# Fitting a minibinder to ribosomal protein bS6

How can a small helical protein cover an exposed sheet where hydrophobic side chains lie among charged ones? Burying nonpolar surface is generally favorable, but taking water away from a charge has a cost. This is the problem posed by bacterial small ribosomal subunit protein bS6.

The target sequence: MSREYEAVYIFDSALEDAAIADKIEKHHGLLGLAEPATLDHWGRRQLAYKIKNKEAGYYVVARFKAEGKALPEFERALKLDEGVIRYLISVHEHELGAPPMTEEQLAARRARDGDDDDDEE

The starting 67-residue binder: QLYSEEELRRMGMLYTTLMVLFGRPMPPMPREVREYLRRFLRRYLPEIRVGDDEMRRLREVARRLEQ

Every structure here is computed, and every effect on binding is a model's judgment of the interface rather than a measurement. Each design is made from the best so far, called the template, and compared with it.

## 1. Positions 18 and 57

Could L to F at position 18, with R to M at position 57, weaken the interaction? Unlikely; predicted binding stays similar.

In the binder's first helix, L18 touches target V8, while the larger phenylalanine also reaches I10, Y59 and L88. In the third helix, methionine gives up a hydrogen bond to target Y49 but removes a positive charge near target R86. The pose shifts, and gains may offset losses. The starting design remains the template.

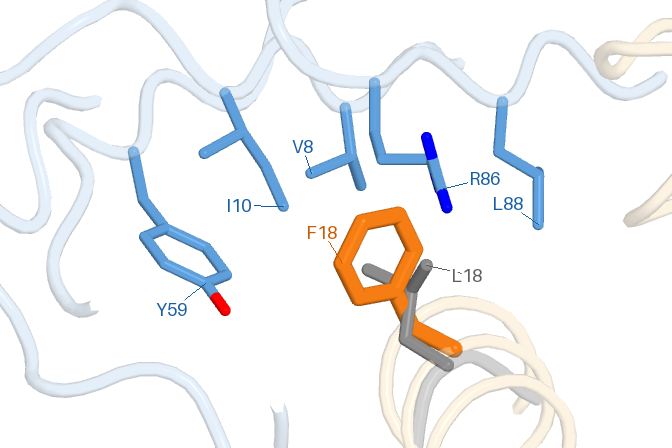
L to F at position 18, with the old side chain gray, the new one orange, and target V8, I10, Y59 and L88 blue. In every panel, a dashed line is a polar contact in that particular model; the description keeps to bonds found in a majority of the models.

## 2. Positions 44 and 49

Do Y to K at position 44 and R to F at position 49 affect binding at all? Yes, they are predicted to weaken it greatly.

In the template, Y44 of the second helix hydrogen bonds to target E93 and rests against L96. The binder's loop residue R49 lies across target L71, P72 and I89 and forms a salt bridge with E75. The variant cannot be placed reliably, so either replacement could be responsible. Neither is kept.

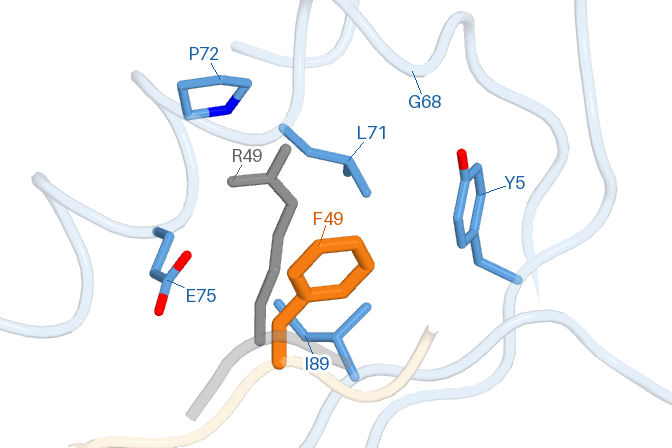
R to F at position 49, with target L71, P72, E75 and I89.

## 3. Positions 2 and 36

Should a design with L to R at position 2 and Y to E at position 36 bind worse than the template? Yes, it is expected to.

Binder L2 has no lasting target contact, and Y36 only grazes target G97, A98 and P99. These sparse contacts do not explain the loss, and the variant's placement is uncertain. The template stands.

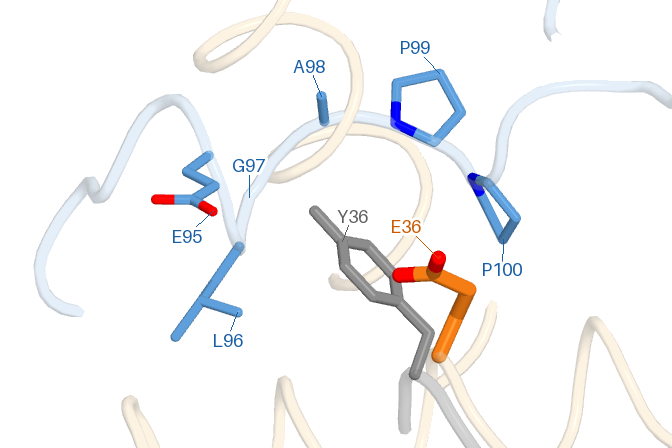
Y to E at position 36, overlaid on the template's pose beside target G97, A98 and P99.

## 4. Position 16

Could T to L at position 16 weaken the interaction? Unlikely; it is predicted to strengthen it.

Threonine in this first-helix position has no steady partner, whereas leucine settles against target L88, plausibly burying more hydrophobic surface. The binder also shifts, and its E6 gains a salt bridge with target R63, so the benefit may be partly indirect. This design becomes the template.

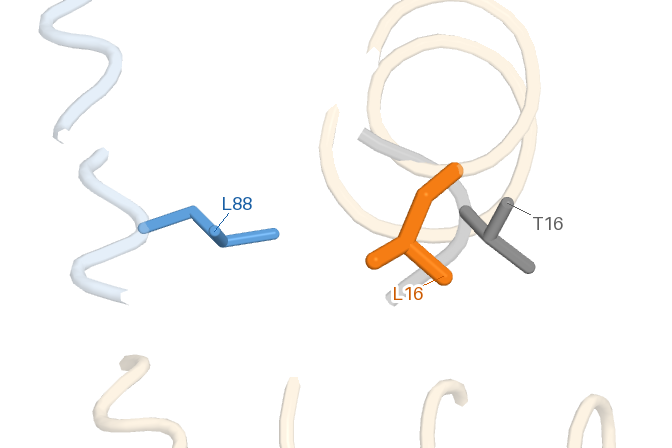
T to L at position 16, beside target L88.

## 5. Positions 21 and 49

Does binding respond to L to Q at position 21 with R to L at position 49? Yes, computed binding falls sharply.

Binder L21 covers a patch that includes target V8, I10 and L88. Glutamine adds hydrogen bonds to target R86 and Y87 but leaves V8 and L88. Leucine at 49 retains the backbone hydrogen bond to target I89 while losing P72 and the E75 salt bridge. Lost packing and lost charge pairing may both matter, and both replacements are dropped.

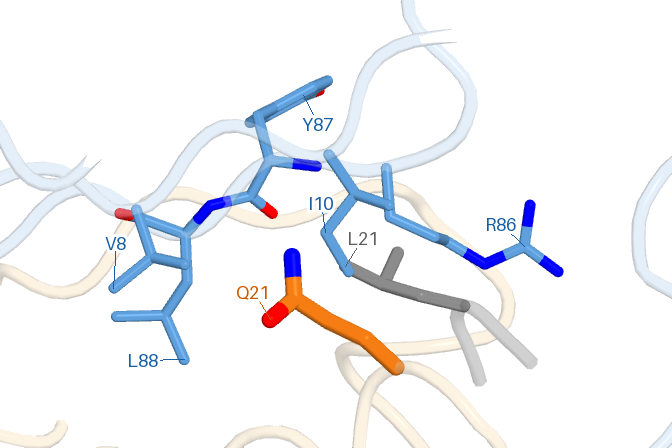
L to Q at position 21, with target V8, I10, R86, Y87 and L88.

## 6. Positions 50 and 57

Should V to Y at position 50 with R to V at position 57 give a worse binder? Yes, far worse, according to the prediction.

Binder V50 sits against target L88 and makes a backbone hydrogen bond to Y87, while binder R57 lies near target R86. A bulky ring might crowd the loop, but there is no dependable pose to check this against. We keep the template.

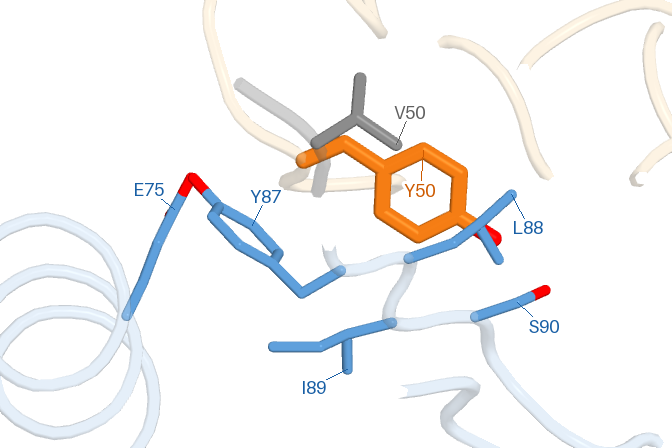
V to Y at position 50, overlaid on the template's pose near target Y87, L88 and I89.

## 7. Position 52

Could D to E at position 52 loosen the complex? Probably not; modelled binding is about the same.

The longer acid loses the salt bridge to target K79, and binder V50 loses its backbone hydrogen bond to target Y87. Neither seems essential here, perhaps because water can satisfy those groups. The template is unchanged.

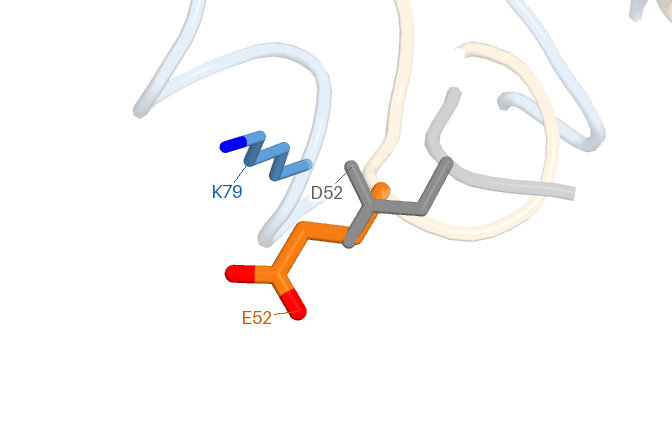
D to E at position 52, with target K79.

## 8. Positions 39 and 66

Do R to K at position 39 and E to H at position 66 do anything to binding? Not really; the pair is predicted to be neutral.

Neither helical position holds onto the target before or after, which fits the result. Neither replacement is carried forward.

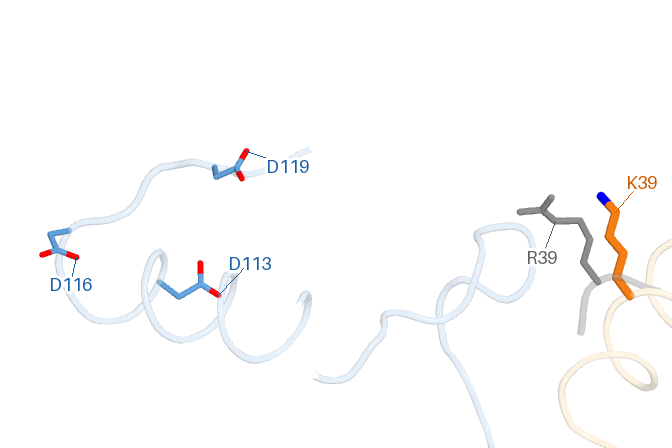
R to K at position 39, with target D113, D116 and D119.

## 9. Positions 24 and 38

Should R to H at position 24 with R to K at position 38 make binding worse? No, it is expected to stay about level.

These loop and second-helix positions lack steady target contacts in both designs. Binder R10 no longer sits near the similarly charged target R63, with no evident benefit. The template stays.

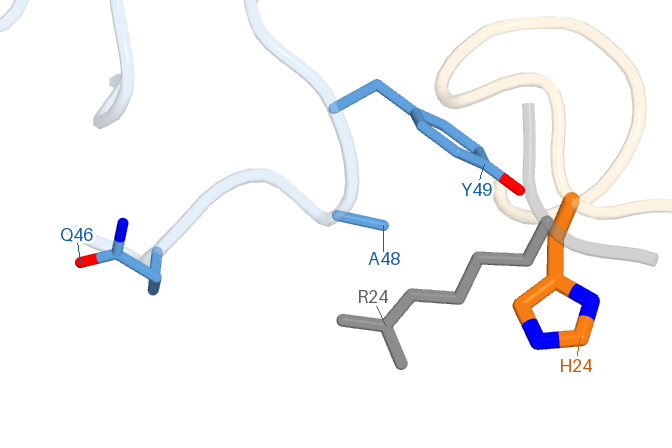
R to H at position 24, with target Q46, A48 and Y49.

## 10. Position 49

Could R to N at position 49 weaken the interaction? Yes, the predicted loss is large.

Asparagine preserves the backbone hydrogen bond with target I89 but loses the E75 salt bridge and the packing against L71 and P72. The pose shifts, and binder V50 and G51 lose their backbone bonds to target Y87. Arginine's long chain and charged tip probably anchor this whole loop. The template retains R49.

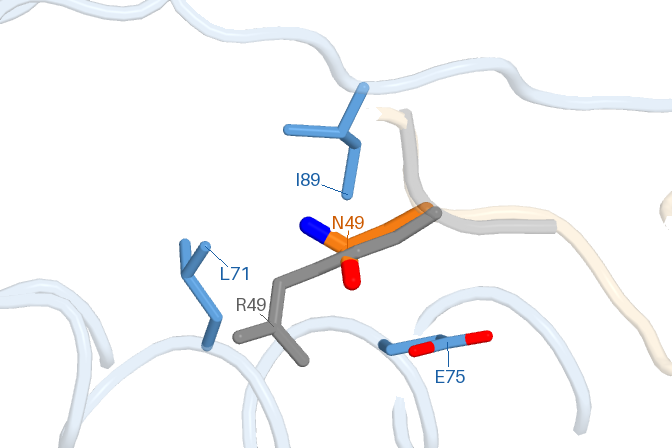
R to N at position 49, with target L71, E75 and I89.

## 11. Positions 1 and 53

Do Q to S at position 1 and D to E at position 53 make any difference? Yes, computed binding strengthens.

Neither original residue has a steady partner. Serine now brushes target M101, and glutamate just reaches target R86. A longer acid may suit that positive charge, and binder R10 is no longer close to target R63, but such faint changes cannot assign the credit. Both replacements enter the template.

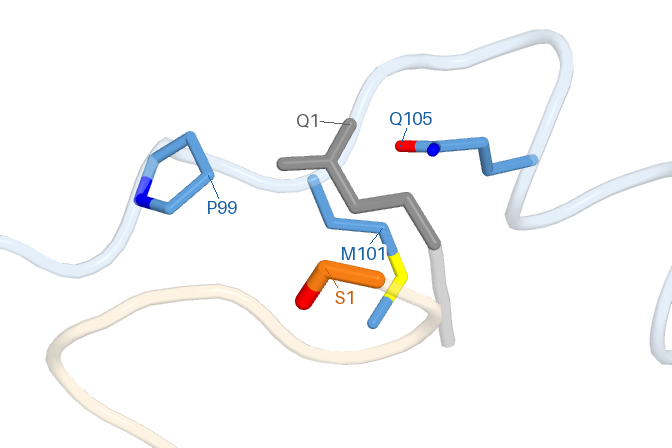
Q to S at position 1, with target P99, M101 and Q105.

## 12. Position 22

Should the design with F to E at position 22 bind worse than the template? No, it is predicted to bind far better.

Phenylalanine in the first helix lies against target I10, L47, E55 and Y59. In a shifted pose, glutamate still touches Y59, hydrogen bonds to it, and forms a salt bridge with target R45. Pairing with these polar groups appears to be worth more than the ring's packing. This is the new template.

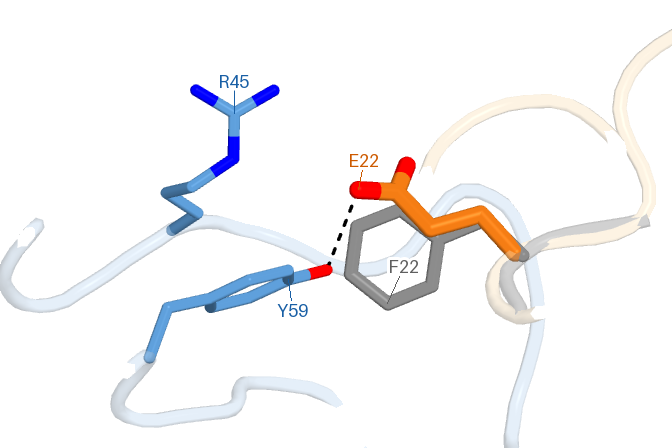
F to E at position 22, with target R45 and Y59.

## 13. Position 51

Could G to D at position 51 weaken binding? Unlikely; the prediction hardly moves.

Aspartate keeps the loop's backbone hydrogen bond to target Y87 and adds contact with K79 and Y87. Binder R39 also gains a hydrogen bond to the backbone of target A98. The added contacts bring no clear advantage, so the template keeps glycine.

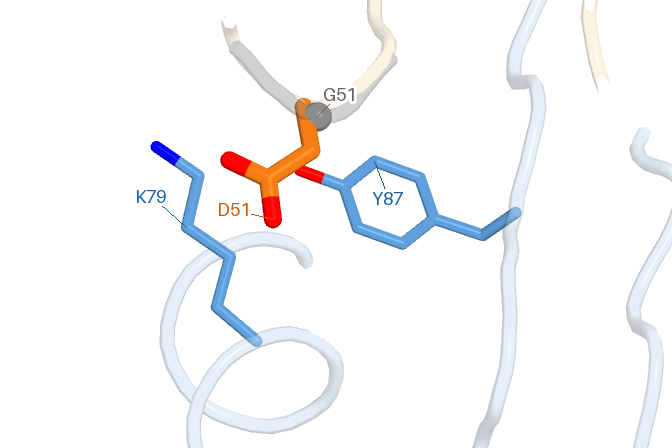
G to D at position 51, with target K79 and Y87.

## 14. Positions 22 and 54

Do E to Y at position 22 and E to D at position 54 alter binding? Yes, modelled binding becomes much weaker.

Tyrosine touches target I10 and hydrogen bonds to Y59, but cannot supply the salt bridge to R45. Aspartate at 54 keeps its salt bridge to target R86 while losing the packing there, and the pose shifts. The missing charge at 22 is a plausible cause, though this pair alone cannot establish it. Both replacements are set aside.

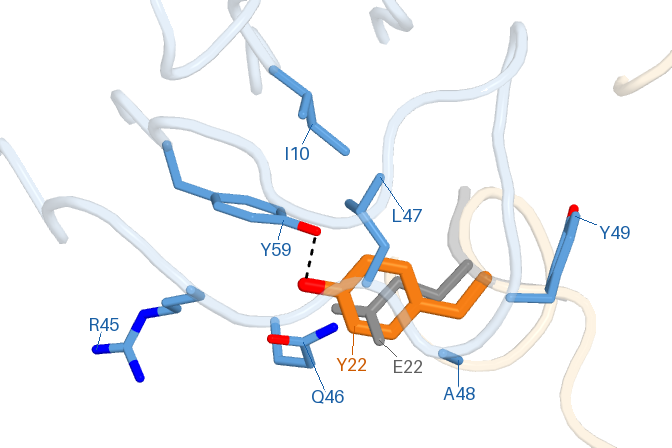
E to Y at position 22, with target I10, R45 and Y59.

## 15. Position 35

Should E to H at position 35 leave us with a worse binder? No, expected binding is about the same.

Neither side chain engages the target steadily from this spot in the second helix, so the charge seems dispensable. The template carries on unchanged.

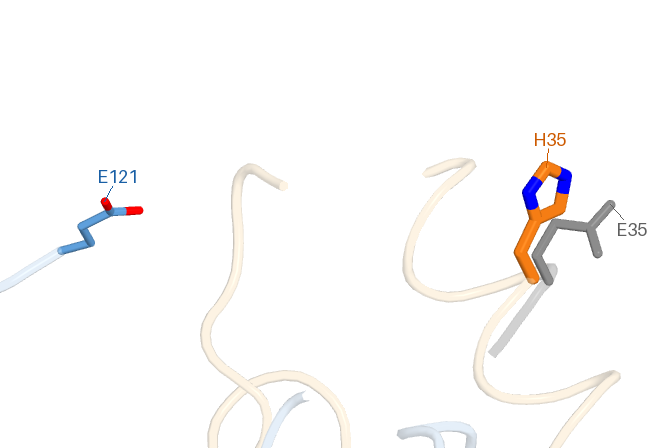
E to H at position 35, with target E121.

## 16. Positions 43 and 51

Could R to Q at position 43 with G to L at position 51 weaken the interaction? Yes, that is the prediction.

Glutamine removes a positive charge near target R109, which would ordinarily help. Leucine touches target K79, R86 and Y87 but loses glycine's backbone hydrogen bond to Y87. Its hydrophobic bulk may disturb a loop that tolerates aspartate, although the two replacements are not tested separately. Neither is kept.

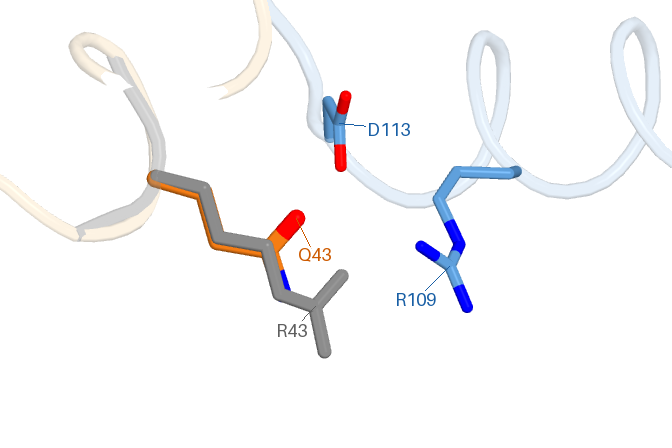
R to Q at position 43, with target R109 and D113.

## 17. Position 54

Does E to D at position 54 do anything by itself? Not really; it is predicted to be neutral.

Both acids rest against target R86 and form a salt bridge with it, so the template stays. This suggests that the large loss in design 14 comes mainly from tyrosine at position 22.

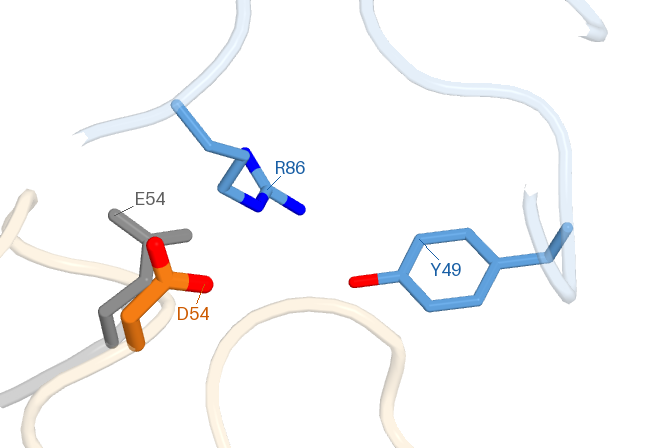
E to D at position 54, with target Y49 and R86.

## What does this target want?

Design 12 is the best overall and is predicted to bind far better than the start. It carries Q to S at position 1, T to L at position 16, F to E at position 22 and D to E at position 53.

Its sequence: SLYSEEELRRMGMLYLTLMVLEGRPMPPMPREVREYLRRFLRRYLPEIRVGDEEMRRLREVARRLEQ

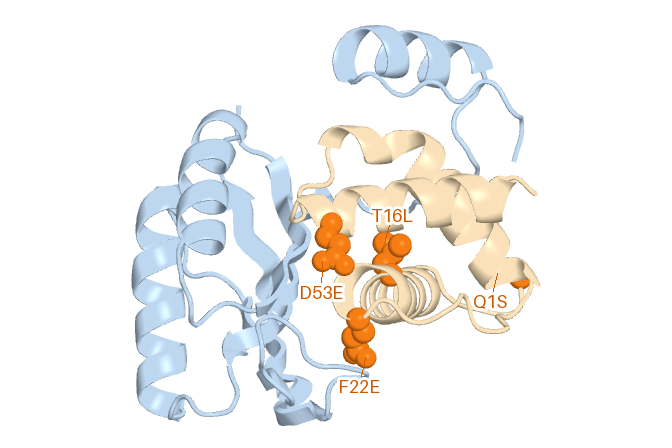
The final complex, with the target pale blue, the binder pale orange and the side chains that differ from the start as orange spheres.

The predictions favor hydrophobic cover for the target's sheet, with matched charges around it. The clearest preferences in the binder are glutamate at 22 for target R45 and Y59, arginine at 49 for target E75 and its nonpolar neighbors, and leucine over threonine at 16, although that leucine's contact with target L88 is not evident in the final complex.

Paired replacements give less direct support for binder L21 and V50 against the sheet, Y44 beside target E93, and S1 together with E53, which forms a salt bridge with target R86 in the final complex. Either acid serves at 54.

The predictions argue against an aromatic ring at 22 or an uncharged residue at 49 and, more tentatively, against bulky hydrophobic side chains at 50 and 51, where the binder's loop runs along the target's strand.